# Designing a minibinder for an NAD(FAD)-dependent dehydrogenase

Target, an NAD(FAD)-dependent dehydrogenase from Alphaproteobacteria: MTQLKPVSDRLYVAGQIAPEDFAVAAEKGVHMVICNRPDGENPDQPTAQQMAHWAKEHGLSFVHIPVAGGQITPDAIARMEQALKEGWRDNGRVLAYCLSGMRSTALWAAAMVASKRQGVADVMSAAQMAGYDLTPLAPMLHMLEAQRPS

Starting binder: SRMEELREELILLVEFHEFLIYNGKILIMLLEKAKKSGGDKKDVDEAINFGKHWVEANEVFVKKVKKYIKKIQ

Folding the sequences together gives this model.
């Protein structure tokens, strides 16, 4: 059973989840699952399409936003902002996962700072409480915080 | 298990370092922007500030590795 780690009231992050975790996510009020793993990262991981199929069987929407090699790109950030906005509709919660949960947490933090929903100190503190040290992302987060909303 | 915990921590260390590498590429981009602008103060200051945070993050990485070395002993 994969541990679903809350980083806010409306987001859980996790390492690689299994098919049985979708039912648990649904019981916790999750409406959308986001996969941040590129397909083929590990030969025995389920594909994003397989995960999307299982999410649908539990009435959950599914979004694939791959992050390779720590590349928290502007496109990935924008896609994460849009997915979170959609998943949070109607008091929904979101579950984002990758191999360890680190990339999912990093992308969430970048999305919150870029959209001005949370500040750098707040996202780093929430990540640390969930077990993820986002210090290596701090240069990018400070840069995003200094930018005007687009 | 203890081996599973070690593996998970090493995965996190690798991911930490991958973010450092990516942010290093952003620093290079900011320096190229400052060079293209002829050393405009705003562009130079942006690169310096980013670089300071990047160095601080690298210092944290070294501390994490040292902590791991102690755990293995």
């Amino acid at each position: 059973m994969t541990q679903l780690k809350p980083v806010s009231d409306r987001l859980y992050v996790a390492g690689q989840i299994a098919p049985e975790d979708f039912a648990v996510a649904a019981e916790k009020g999750v409406h959308m699952v986001i996969c941040n793993r590129p397909d083929g990262e590990n030969p025995d991981q389920p594909t994003a399409q397989q995960m999307a199929h299982w999410a649908k069987e539990h009435g959950l929407s599914f979004v694939h936003i791959p992050v390779a090699g720590g590349q928290i790109t502007p496109d990935a950030i924008a896609r994460m902002e849009q997915a979170l906005k959609e998943g949070w509709r109607d008091n929904g919660r979101v579950l984002a996962y990758c191999l360890s949960g680190m990339r999912s947490t990093a992308l969430w933090a970048a999305a919150m700072v870029a959209s001005k929903r949370q500040g750098v100190a707040d996202v780093m503190s929430a990540a640390q409480m969930a077990g993820y040290d986002l210090t290596p992302l701090a240069p990018m987060l400070h840069m995003l915080e200094a930018q005007r909303p687009s | 298990s203890r081996m599973e915990e070690l593996r998970e921590e090493l995965i996190l260390l690798v991911e930490f370092h991958e973010f450092l590498i990516y942010n290093g590429k952003i620093l290079i981009m900011l320096l190229e922007k400052a060079k293209k602008s002829g050393g405009d103060k705003k562009d130079v200051d942006e690169a310096i500030n980013f670089g300071k945070h990047w160095v601080e993050a690298n210092e944290v990485f070294v501390k994490k590795v040292k902590k791991y070395i102690k755990k293995i002993q």

All structures and outcomes here are computed predictions, and none has been tested in the lab.

## Design 1

What happens with R to K at positions 2 and 7, Y to N at position 22 and W to L at position 54? On the binder's first helix, Y22 lies against target G70, Q71, I72 and M140, while neither arginine makes steady contact. W54, on the second helix, grazes target P139.

Result: The modelled interface deteriorates. N22 reaches only target G70, and L54 makes no lasting contact. Losing the broad aromatic ring at 22 is a plausible cause, though it is not isolated here.

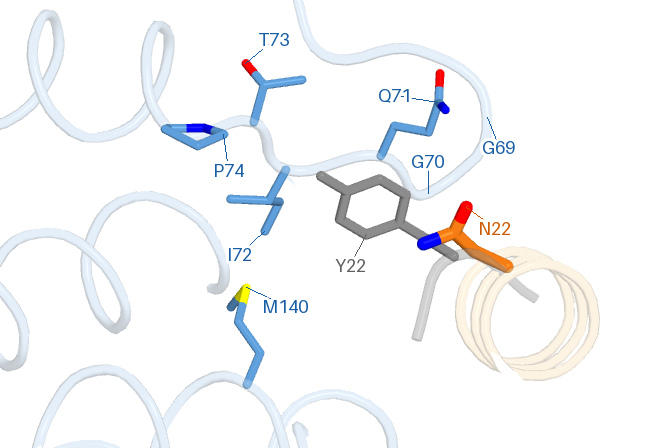
Y to N at position 22 beside target G70, Q71, I72 and M140, with the old side chain gray, the new one orange and the target blue. These views use one predicted model apiece and draw its polar contacts as dashes; some don't hold up in repeat predictions, and the text doesn't count them.

## Design 2

How does the binder respond to E to L at position 15 and E to A at position 18? E15 hydrogen-bonds to target S100, rests against M102 and forms a salt bridge with R103. E18 touches target G69.

Result: The pair is predicted to be severely damaging. No reliable binding arrangement emerges. Leucine can form neither a hydrogen bond nor a salt bridge with its side chain, making position 15 the likelier culprit.

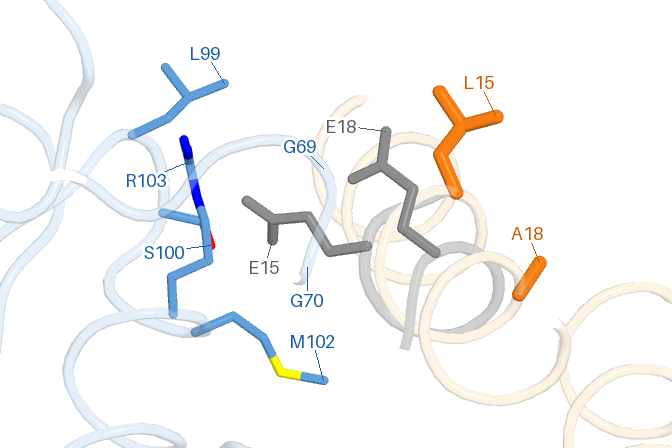
E to L at position 15 and E to A at position 18, overlaid on the earlier pose near target G69, S100 and R103.

## Design 3

What about Y to N at position 22 with N to D at position 23? Y22 covers the target's G70–I72 loop and M140. N23 touches target P139 and hydrogen-bonds to the backbone of P136 and M140.

Result: This combination is predicted to diminish binding. N22 again meets only target G70, and D23 just brushes P136 and P139. Aspartate lacks the amide hydrogen donor, which probably explains the missing backbone bonds.

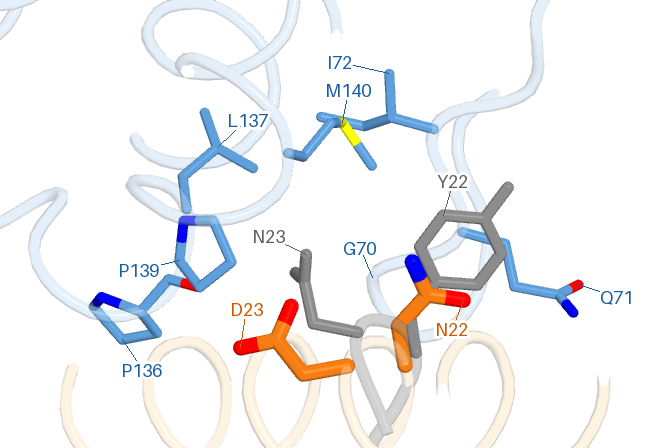
Y to N at position 22 and N to D at position 23, with target G70, I72, P136 and M140.

## Design 4

What follows from E to R at position 18 and A to G at position 57? E18 sits against target G69, and A57, on the second helix, against target T135.

Result: The modelled interface deteriorates sharply. R18 still touches target G69, but G57 leaves T135, and binder E15 loses its bond to S100. Glycine removes a packing methyl group and may loosen the helix, though either substitution could contribute.

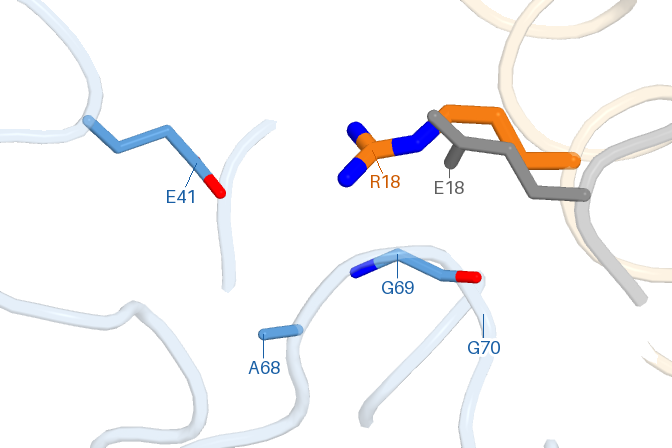
E to R at position 18, near target A68, G69 and G70.

## Design 5

What does E to I at position 15 do alone? The glutamate engages target S100, M102 and R103.

Result: Predicted binding falls steeply. The binder has no dependable placement on the target. This substitution isolates position 15 and suggests that hydrophobic packing cannot replace the carboxylate's polar interactions.

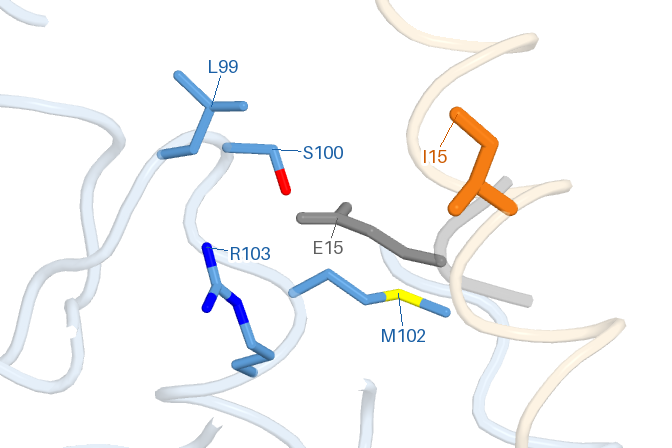
E to I at position 15, overlaid on the earlier pose beside target S100, M102 and R103.

## Design 6

How does N to Q at position 23 fare? The asparagine contacts target P139 and bonds to the backbone of P136 and M140.

Result: The substitution is predicted to be advantageous, and this design becomes the incumbent. Q23 keeps the contact with target P139 and the bond to M140, while giving up the bond to P136. The longer amide may fit the gap more comfortably, although the contacts alone do not explain the gain.

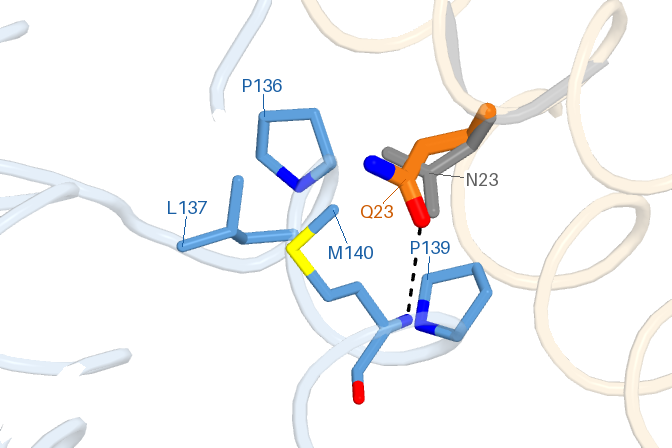
N to Q at position 23, with target P136, L137, P139 and M140.

## Design 7

What is the effect of Y to S at position 22? In the incumbent, Y22 spans target G70, Q71, I72, T73 and M140.

Result: A large drop in binding is predicted. S22 hydrogen-bonds to the backbone of target G70 but loses the ring's packing, and binder Q23 lets go of P139 and M140. The new bond apparently cannot make up for the lost coverage.

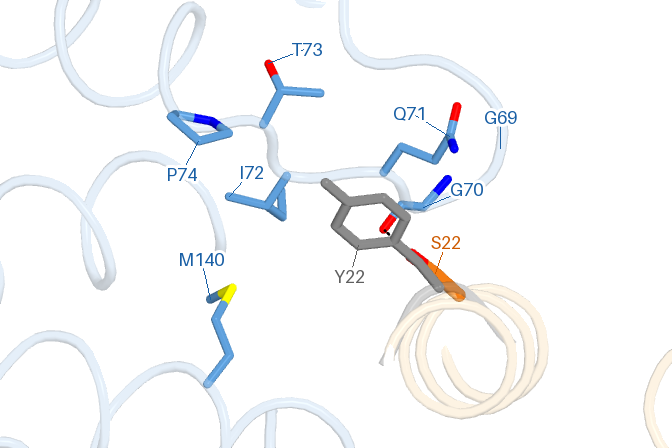
Y to S at position 22, beside the target's G69–P74 stretch and M140.

## Design 8

What comes of E to W at position 15, Y to K at position 22, A to S at position 57 and K to N at position 64? E15 contacts target S100 and M102, Y22 the G70–T73 loop and M140, and A57 T135. K64 forms a salt bridge with target D133.

Result: Together they are predicted to be highly damaging. The complex has no trustworthy geometry. Blame cannot be divided, but removing E15 or Y22 has already proved costly alone.

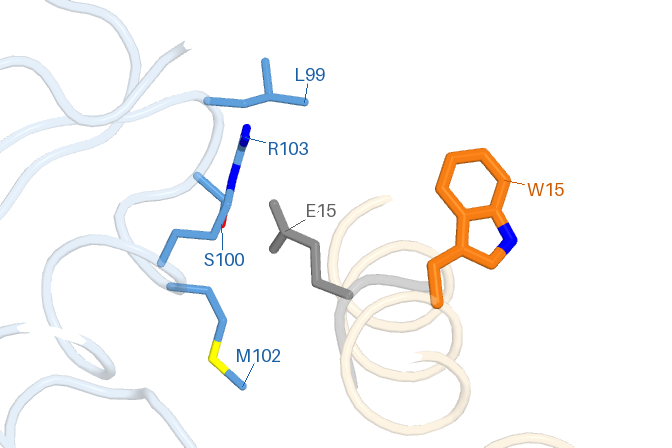
E to W at position 15, overlaid on the earlier pose near target L99, S100, M102 and R103.

## Design 9

How do H to G at position 17 and V to E at position 60 play out? H17 has no steady target contact, and V60 touches target T135.

Result: The pair is predicted to be tolerated, with no clear gain, so the incumbent stays. E60 still meets target T135, perhaps through the nonpolar stem of its side chain, and G17 remains off the interface.

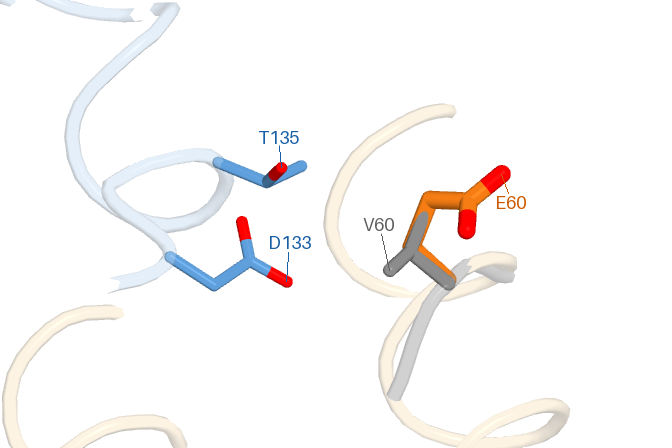
V to E at position 60, beside target D133 and T135.

## Design 10

What happens with L to F at position 30? This first-helix leucine rests against target M143.

Result: The modelled interface deteriorates. F30 keeps the M143 contact, but binder F16, Y22 and Q23 lose target T135, M140 and P139, respectively. The bulkier ring may nudge the helix out of position.

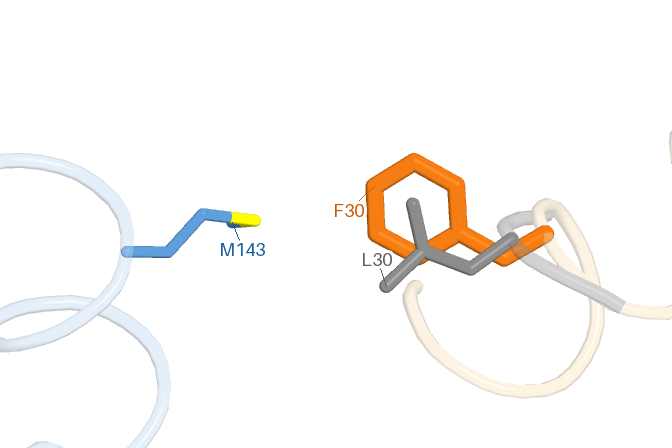
L to F at position 30, next to target M143.

## Design 11

What about F to I at position 19 with K to D at position 67? F19 nestles among target G70, I72, M102, R103, A106, P136 and L137. K67 makes no lasting contact.

Result: The pair is predicted to boost binding and is carried forward in a new incumbent. I19 retains target G70, M102, P136 and L137, while D67 stays clear of the target. Binder E15 regains its salt bridge with R103, absent in the previous incumbent, though Y22 loses G70 and M140. A more compact side chain may give R103 room, but neither substitution is tested alone.

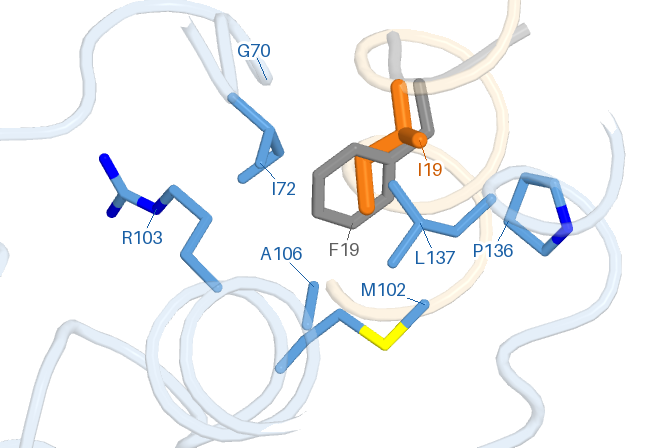
F to I at position 19, among target G70, M102, R103, P136 and L137.

## Design 12

How does the binder handle E to R at position 15 and A to I at position 57? E15 engages target S100, M102 and R103, while A57 touches T135.

Result: Predicted binding is greatly diminished. No convincing docked arrangement remains. Arginine removes the carboxylate and would probably repel target R103, while isoleucine may crowd T135.

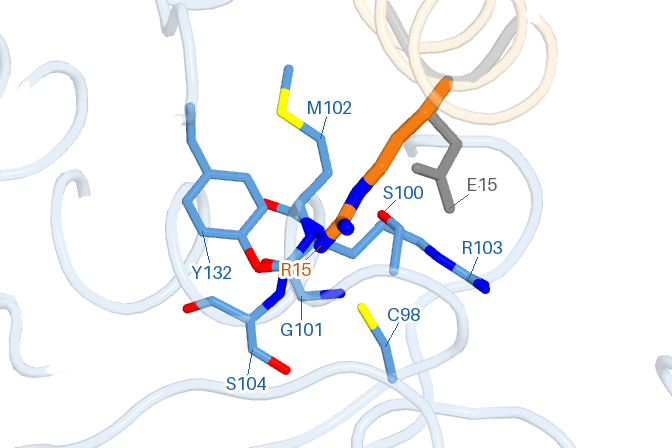
E to R at position 15, overlaid on the earlier pose near target S100, M102 and R103.

## Design 13

What follows from H to L at position 17, L to F at position 27, K to P at position 41 and I to Q at position 48? None of these binder residues, spread over both helices, steadily touches the target.

Result: The modelled interface improves, and all four substitutions enter the incumbent. The new residues also stay off the target, so contacts do not explain the gain. An effect on the binder's own fold is possible.

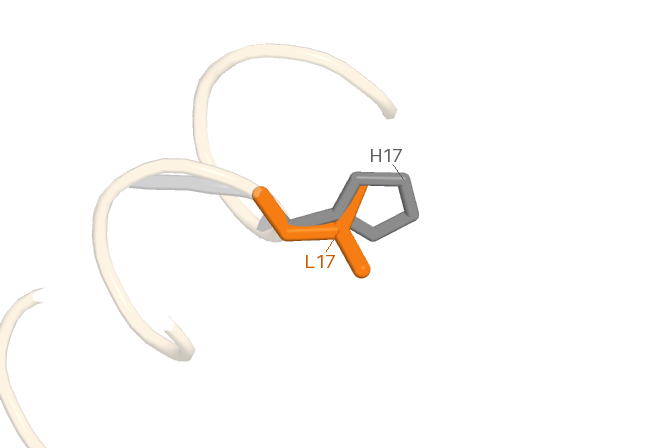
H to L at position 17, with no target residue close enough to draw.

## Design 14

What does E to K at position 18 do? The glutamate lies against target G69.

Result: Predicted binding is essentially unchanged, and the incumbent keeps E18. K18 also touches target G69, suggesting that charge matters little here. That casts more suspicion on the glycine in design 4.

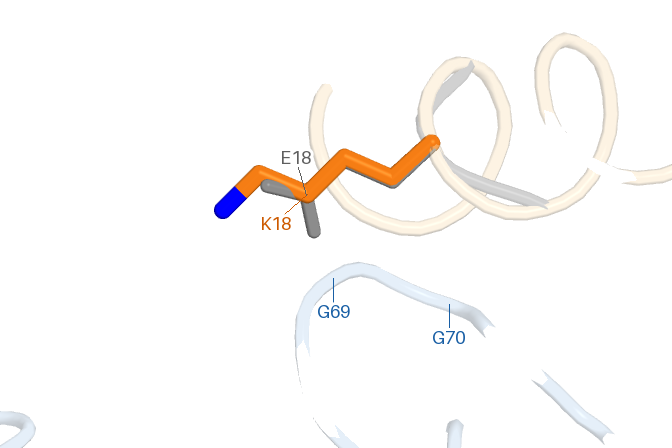
E to K at position 18, beside target G69 and G70.

## Design 15

How do I to M at position 19 and K to Y at position 64 fare? I19 contacts target G70, M102, P136 and L137, and K64 pairs with target D133.

Result: The combination is predicted to be damaging. M19 loses target L137, and uncharged Y64 leaves D133. Looser hydrophobic packing, the broken salt bridge or both could be responsible.

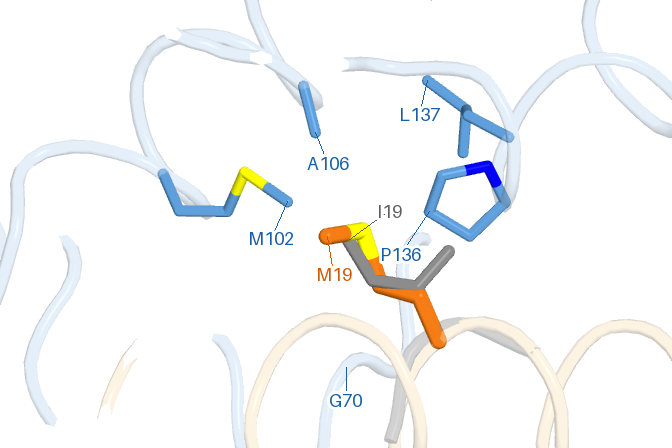
I to M at position 19, with target G70, M102, P136 and L137.

## Design 16

What is the effect of L to I at position 12 and Y to V at position 22? L12 touches target Y132, and Y22 now covers target Q71, I72 and T73.

Result: The modelled interface deteriorates. I12 shifts from target Y132 to S100, and V22 reaches only Q71. Valine is probably too small to cover the loop, though the shift at 12 may also matter.

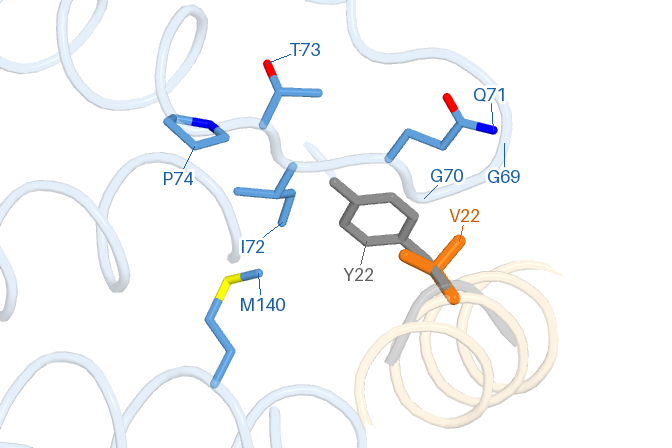
Y to V at position 22, beside target Q71, I72 and T73.

## What this target wants

The best binder is design 13, predicted to bind far better than the start, with a confidently modelled interface. It carries L17, I19, Q23, F27, P41, Q48 and D67.

Final binder: SRMEELREELILLVEFLEILIYQGKIFIMLLEKAKKSGGDPKDVDEAQNFGKHWVEANEVFVKKVKDYIKKIQ

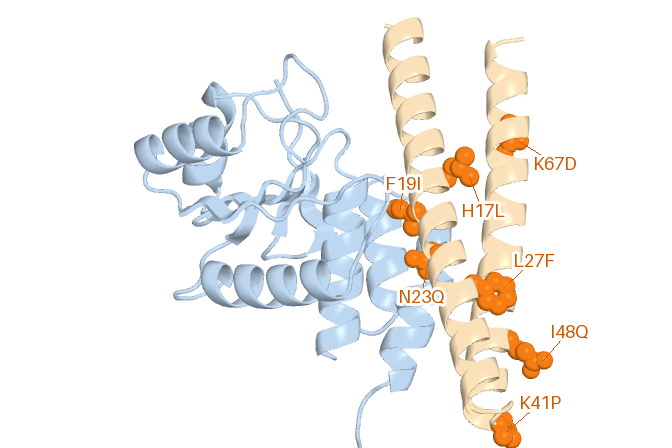
The final complex, with the target pale blue, the binder pale orange and the side chains that differ from the start as orange spheres.

On the binder's first helix, the predictions favor glutamate at 15 facing target S100 and R103, a broad tyrosine ring at 22 over the Q71–T73 loop, and glutamine at 23 bonding to the M140 backbone. They also favor hydrophobic side chains of the right size: leucine at 30 against target M143 and, less certainly, isoleucine at 19 between M102 and L137.

On the second helix, they lean toward a small alanine at 57 against target T135 and lysine at 64 opposite D133, though neither was varied alone. Binder positions 18 and 60 appear more forgiving.

The modelled results argue against hydrophobic or positive residues at 15, small side chains at 22, phenylalanine at 30 and, more tentatively, aspartate at 23.